# A minibinder at the surface of a CENP-V/GFA protein

The target is a bacterial CENP-V/GFA domain-containing protein: MTKNTGGCFCGAVRYEVSAPLTAVTYCHCSKCRKWHGHVGAYAAVDRDGFRLTAEHGLKWHTVSPTVRRGFCVECGSSVLFDEAPSAKMSICAGTLESPTGIREKAHIYLGSKGDYYDITPGLVEYDTFPGK

The starting design is a 94-residue minibinder: GLELFGDEDEEEAEKKFAKYAKKWLKKNGIEPTPERIQALANLLILIRAFYKNEAIKKNPKIRADWLNHLGNQIVEKGLLTKEEIKKFLKEILQ

A model of the two together, with the target as the first chain:
């Protein structure tokens, strides 16, 4: 049963989600800021609960041998963040159709935060990543 | 072979992978440029990462998709041919 749908701005990349999404985590690292033009906002789902329904616009940018970012080559939207050793696919939260059913939870990599903005207090804060 | 993937830390593993990649290129009559060495080492880094997660270790479709992803990038950059990459991977995964 489909629980969520989403995709890029133009529709050339679309997906369905059929398992629970995590809450949204904001990544403040410099790579995310350069890629997105601000922080990255991610939800994640078990890979078995993620399915592309349109992929003709999808292109992958290789960040490292185990990390790639999925974006739409037609409109430029950043859609996916894929880590090979992870059991989950990460989705750029802004590409989810409303209502999403999820809320924000945490900031990661605050030690690398940009200097041009403040964050709202109240979420869990990590200088790097949970468990480290 | 799979014996290439031991308990060593990432830095040690990456040095080992670079040495293996260089040796393989020479054995196969391919100029071992730094870019080609790193390209093959990256395939080994990816394979090592598969074994750190049981869900990925058991999912051949995800492993194949990722290997094709890196392999296609290597070919697009003109570093190795598809056939050379297939030969390399066959030797590693047996």
């Amino acid at each position: 049963m489909t629980k969520n749908t989403g995709g890029c701005f133009c529709g050339a990349v679309r997906y369905e989600v059929s398992a629970p999404l995590t809450a949204v985590t904001y990544c403040h690292c410099s790579k995310c800021r350069k890629w997105h033009g601000h922080v990255g906002a991610y939800a994640a789902v078990d890979r078995d609960g993620f399915r592309l329904t349109a992929e003709h616009g999808l292109k992958w940018h290789t960040v490292s041998p185990t990390v790639r970012r999925g974006f739409c080559v037609e409109c430029g939207s950043s859609v996916l963040f894929d880590e090979a050793p992870s059991a989950k696919m990460s989705i750029c939260a802004g590409t989810l159709e409303s209502p999403t059913g999820i809320r924000e939870k945490a900031h990661i990599y605050l030690g690398s935060k940009g200097d041009y903005y403040d964050i709202t207090p109240g979420l869990v804060e990590y200088d790097t990543f949970p468990g480290k | 072979g799979l014996e290439l993937f031991g308990d060593e830390d990432e830095e040690e593993a990456e040095k080992k992978f670079a040495k293996y990649a260089k040796k393989w290129l020479k054995k196969n009559g391919i100029e071992p440029t730094p870019e080609r060495i790193q390209a093959l080492a990256n395939l080994l880094i990816l394979i090592r990462a598969f074994y750190k997660n049981e869900a990925i270790k058991k999912n051949p479709k995800i492993r194949a998709d990722w290997l094709n992803h890196l392999g296609n990038q290597i070919v697009e950059k003109g570093l190795l041919t598809k056939e050379e990459i297939k030969k390399f991977l066959k030797e590693i995964l047996q």

The site combines target strands carrying W60, T62, V67, R68, D82 and E83 with loops carrying R47, P65, T66 and A84 through A87. The binder meets it mainly with helices 2 and 4.

Every structure and outcome here is computed, and no binding has been measured. Each step applies mutations to the best binder so far, called the reference.

## The target's P65 loop and neighbouring strands

Q: What comes of N to H at position 42 with I to L at position 45?

A: The pair scores below the starting design. On binder helix 2, H42 still rests against target P65, but L45 only grazes P65 and T66, where isoleucine packs against the proline. Leucine's different branching may fit less well, though neither mutation is tested alone.

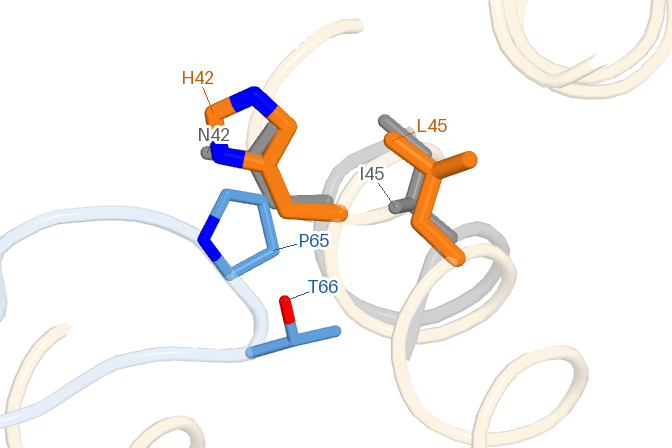
N to H at position 42 and I to L at position 45, with old side chains gray, new ones orange, and target P65 and T66 blue. Only one of the repeated predictions is pictured each time, with dashes for its possible hydrogen bonds; a bond that most other predictions lack is treated as absent in the text.

Q: How does Q to F at position 73 fare?

A: It scores about level with the reference and is not kept. This helix 4 position trades a hydrogen bond to target T62 for packing against it, while binder N53 loses its contacts with target P85. Gains and losses may cancel.

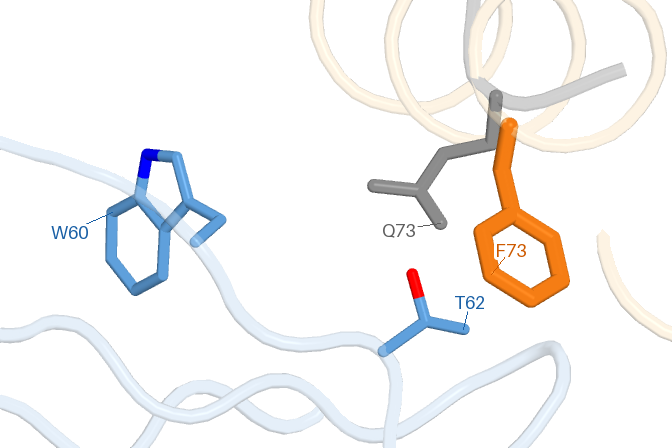
Q to F at position 73, beside target W60 and T62.

Q: What about L to R at position 46 with L to F at position 70?

A: The design scores far below the reference and has no reliable modelled placement. The original leucines lie against target T66 and P65, respectively. Burying a charge or adding a bulky ring could each disrupt that fit.

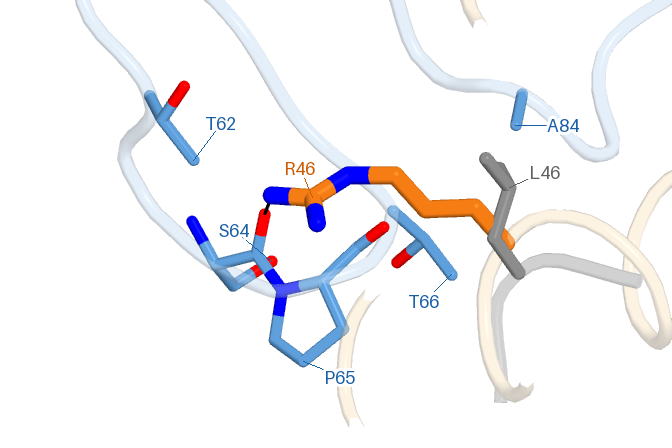
L to R at position 46, among target T62, S64, P65, T66 and A84.

Q: What does D to Y at position 65 do?

A: It scores far below the reference. Binder D65, on helix 4, forms a salt bridge with target R68, whereas the tyrosine variant cannot be placed with confidence. The negative charge probably matters, although the added bulk may also hurt.

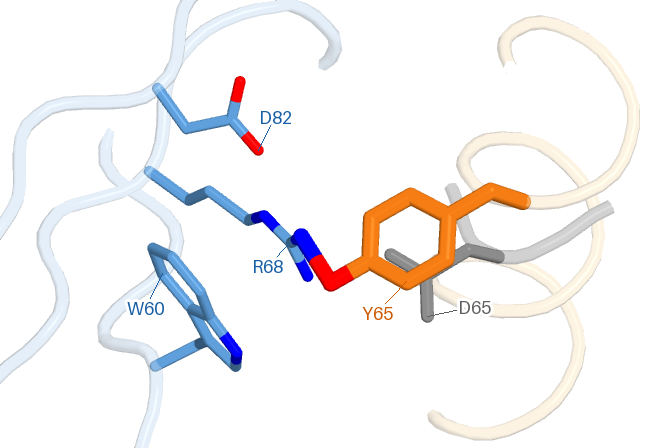
D to Y at position 65, near target W60, R68 and D82.

## Around target P65 and P85

Q: How does A to M at position 49 compare?

A: It scores below the reference. On helix 2, alanine touches target P85, and methionine also reaches T66 and A84. However, binder D65 now lies near the similarly charged target D82, suggesting that the longer side chain shifts the interface unfavorably.

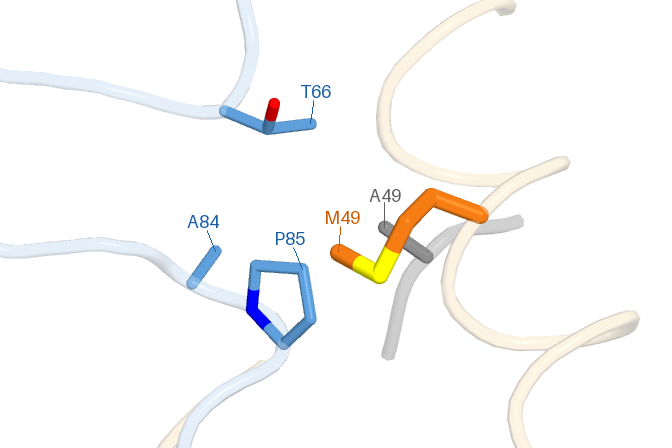
A to M at position 49, with target T66, A84 and P85.

Q: What follows from N to D at position 42 with Q to H at position 73?

A: This pair scores above the reference, and both mutations carry forward. Binder D42 keeps the contact with target P65, while binder H73 packs against target T62 in place of a hydrogen bond. These contacts do not explain the gain or show which mutation supplies it.

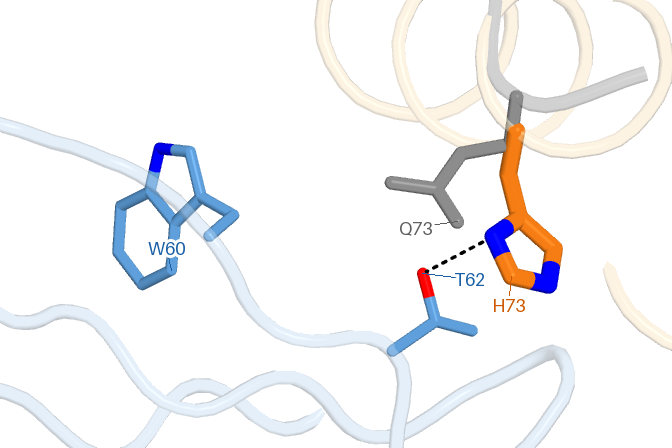
Q to H at position 73, beside target W60 and T62.

Q: And D to N at position 42 with A to G at position 49?

A: The result scores far below the new reference. Binder N42 still meets target P65, but G49 hardly reaches target P85. Glycine removes a methyl group and tends to destabilize helices, though undoing the aspartate may contribute too.

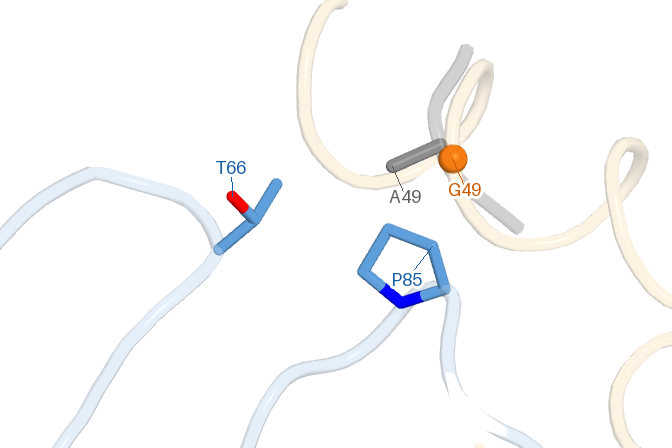
A to G at position 49, near target T66 and P85.

## Where binder helices 2 and 4 meet the target

Q: What happens with W to R at position 66?

A: It scores far below the reference. From helix 4, tryptophan spreads across target T66, V67, R68, D82 and A84 and hydrogen bonds to D82. Arginine makes a salt bridge with D82 and a hydrogen bond to the T66 backbone, but packs less broadly and approaches the target's positive R47 and R68. Lost packing and repulsion plausibly outweigh the new bonds.

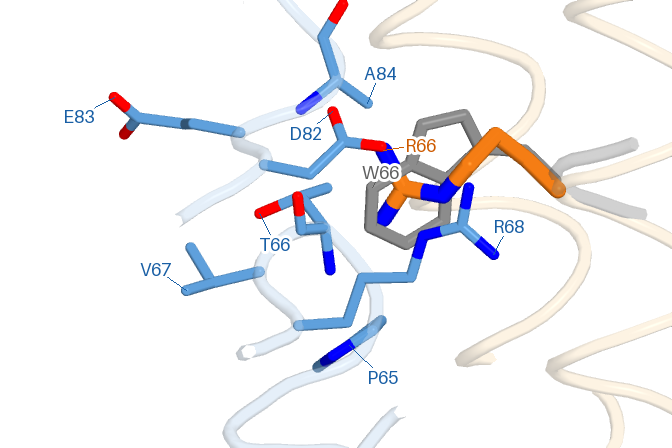
W to R at position 66, amid target P65 through R68 and D82 through A84.

Q: Where do D to S at position 42 and L to Y at position 46 lead?

A: Together they score far below the reference. The original residues touch target P65 and T66, respectively, while the variant's position is uncertain. Tyrosine may be too large here, but serine's effect cannot be separated out.

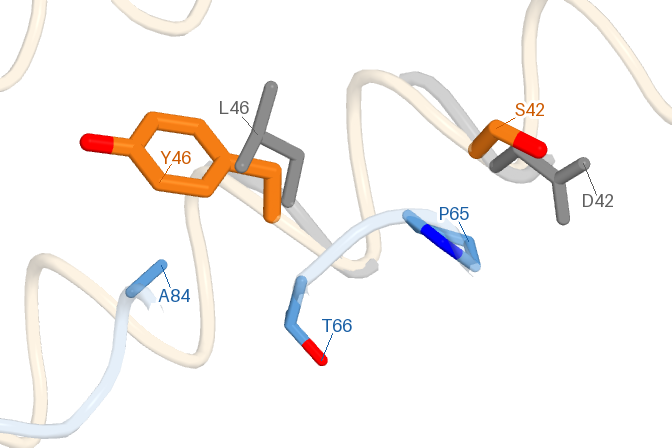
D to S at position 42 and L to Y at position 46, with target P65, T66 and A84.

Q: What is the effect of L to V at position 70?

A: Valine scores below the reference. Both side chains sit against target P65, so the contacts leave the cause open. Valine's shorter reach and weaker preference for helices are possible reasons.

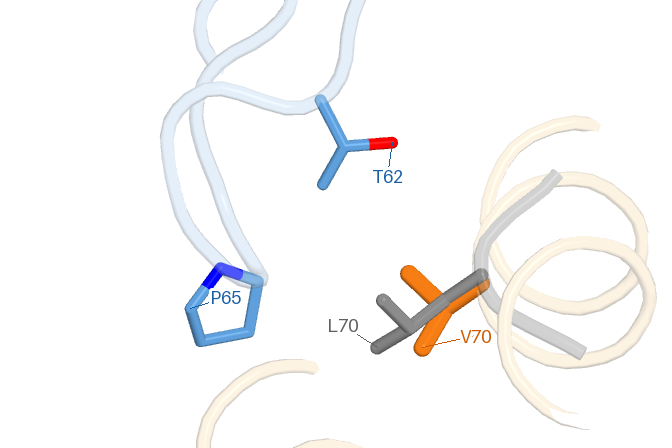
L to V at position 70, near target T62 and P65.

Q: How does W to Y at position 66 turn out?

A: It scores far below the reference. Tryptophan's broad contact around target R68 and D82 gives way to a complex with no dependable arrangement. An aromatic ring alone seems insufficient, perhaps because this surface needs the larger indole.

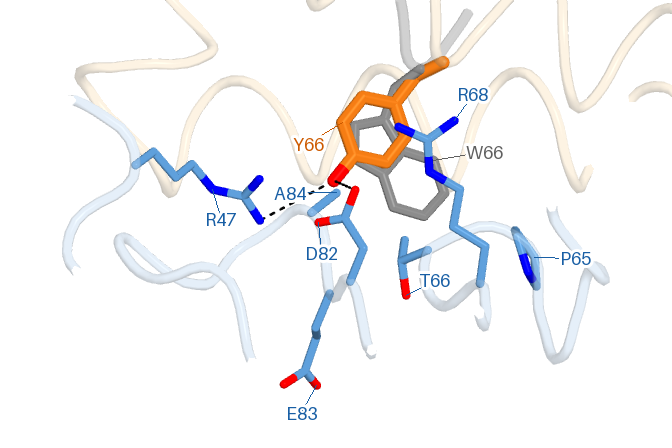
W to Y at position 66, with target residues including T66, R68, D82 and A84.

## The target loop from A84 to A87

Q: What does N to S at position 53 bring?

A: It scores above the reference and is kept. In this binder loop, asparagine packs against target P85 and A87, whereas serine only brushes P85, S86 and A87. A smaller side chain may let the loops settle together more easily.

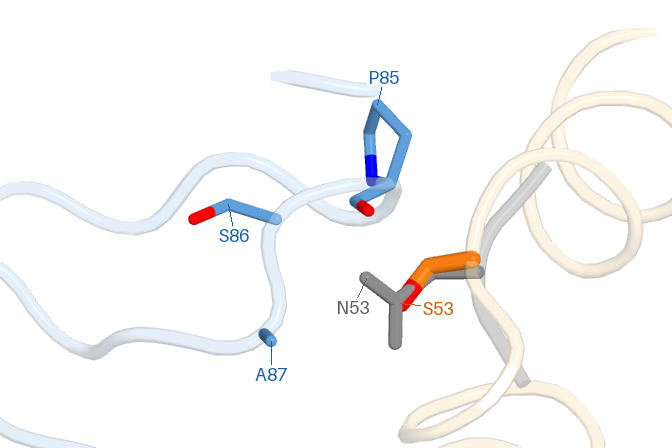
N to S at position 53, beside target P85, S86 and A87.

Q: What about L to H at position 46 with A to W at position 49?

A: This step scores far below the reference and yields no trustworthy bound model. Binder L46 and A49 fit against target T66 and P85. A more polar residue at the first position or a much larger one at the second could spoil that fit.

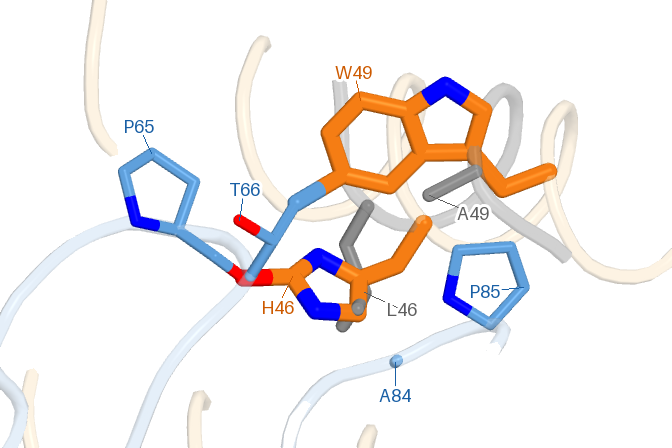
L to H at position 46 and A to W at position 49, with target P65, T66, A84 and P85.

Q: How do S to W at position 53 and A to L at position 55 fare?

A: They score below the reference. Binder W53 packs against target P85, and binder F50 gains contact with target A84. On helix 3, however, alanine's packing against target A87 becomes leucine's glancing contact with A84, S86 and A87. The combined bulk may suit this edge poorly.

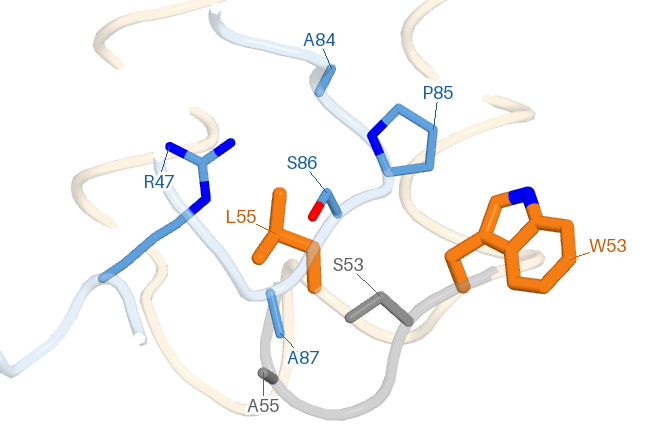
S to W at position 53 and A to L at position 55, near target R47 and A84 through A87.

## The binder's helical face

Q: What results from W to Q at position 66?

A: Glutamine scores far below the reference. It keeps the hydrogen bond to target D82, but of tryptophan's wide packing only the contact with target A84 remains. Binder S53 and I56 gain packing on target P85 and A84 without making up the loss. The indole's broad surface appears to be what counts.

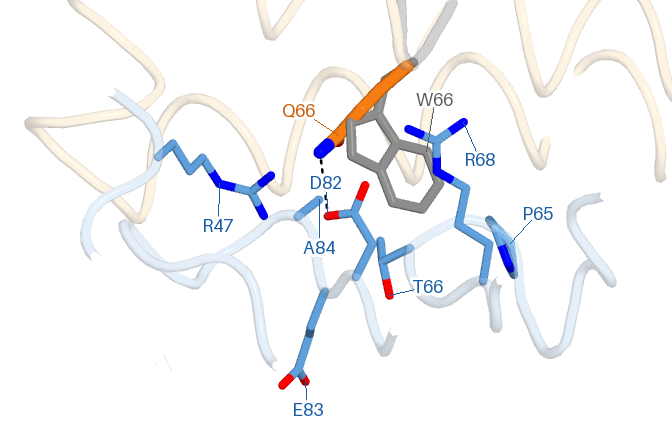
W to Q at position 66, with target residues including R68, D82, E83 and A84.

Q: And D to P at position 42?

A: This scores far below the reference. Aspartate rests against target P65, while the variant has no convincing placement. Proline lacks a backbone amide hydrogen and may distort helix 2.

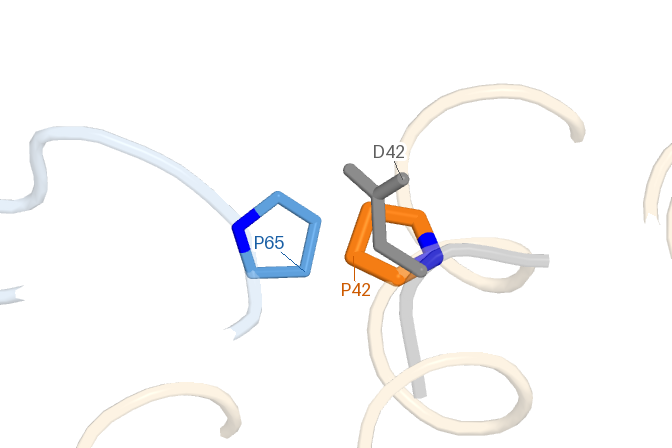
D to P at position 42, beside target P65.

Q: What comes of H to N at position 69?

A: It scores above the reference and replaces it. On helix 4, histidine touches target W60 and R68 and hydrogen bonds to T62, but asparagine keeps only the W60 contact. Meanwhile, binder I56 shifts from target S86 to A84. The smaller residue may allow better seating, though the contacts do not settle this.

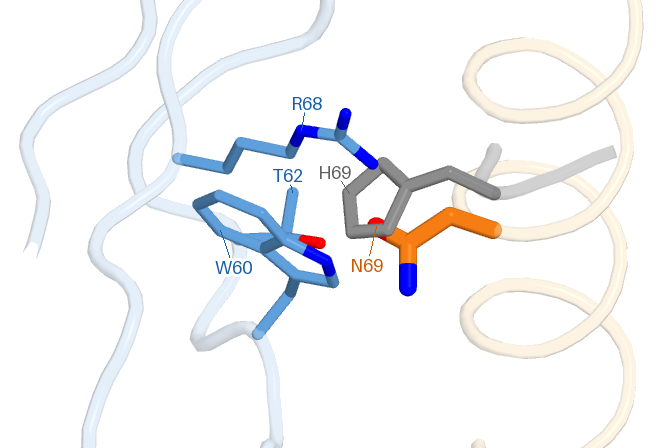
H to N at position 69, near target W60, T62 and R68.

## The whole interface

The best design carries D42, S53, N69 and H73. It scores far above the start, and its interface is predicted with confidence.

Its sequence is: GLELFGDEDEEEAEKKFAKYAKKWLKKNGIEPTPERIQALADLLILIRAFYKSEAIKKNPKIRADWLNNLGNHIVEKGLLTKEEIKKFLKEILQ

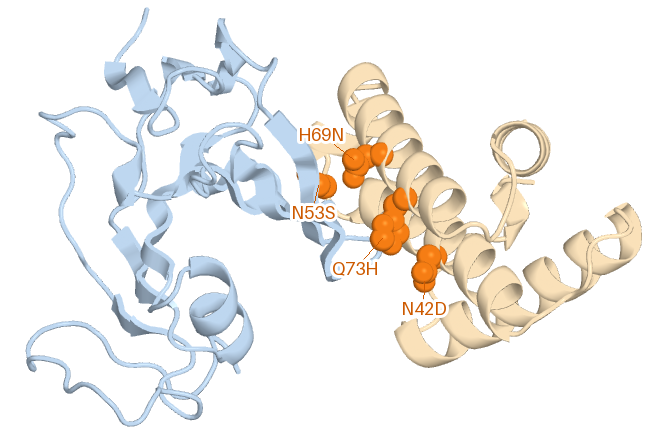
The final complex, with the target pale blue, the binder pale orange and side chains that differ from the start as orange spheres.

What this target wants, according to the predictions, is tryptophan at binder position 66, spanning the surface around target R68 and D82, and aspartate at binder position 65 to pair with R68. They favor binder I45, L46 and L70 as aliphatic partners for target P65 and T66, and small residues, binder A49, S53 and A55, along the target's P85 loop. They also favor the compact, polar binder N69 beside target W60, and binder D42 and H73 as a pair.

The predictions argue against replacing binder W66 or D65, shortening L70, putting proline at position 42, or adding bulk against the target's loops. Extra contacts and hydrogen bonds do not by themselves make a design score higher here.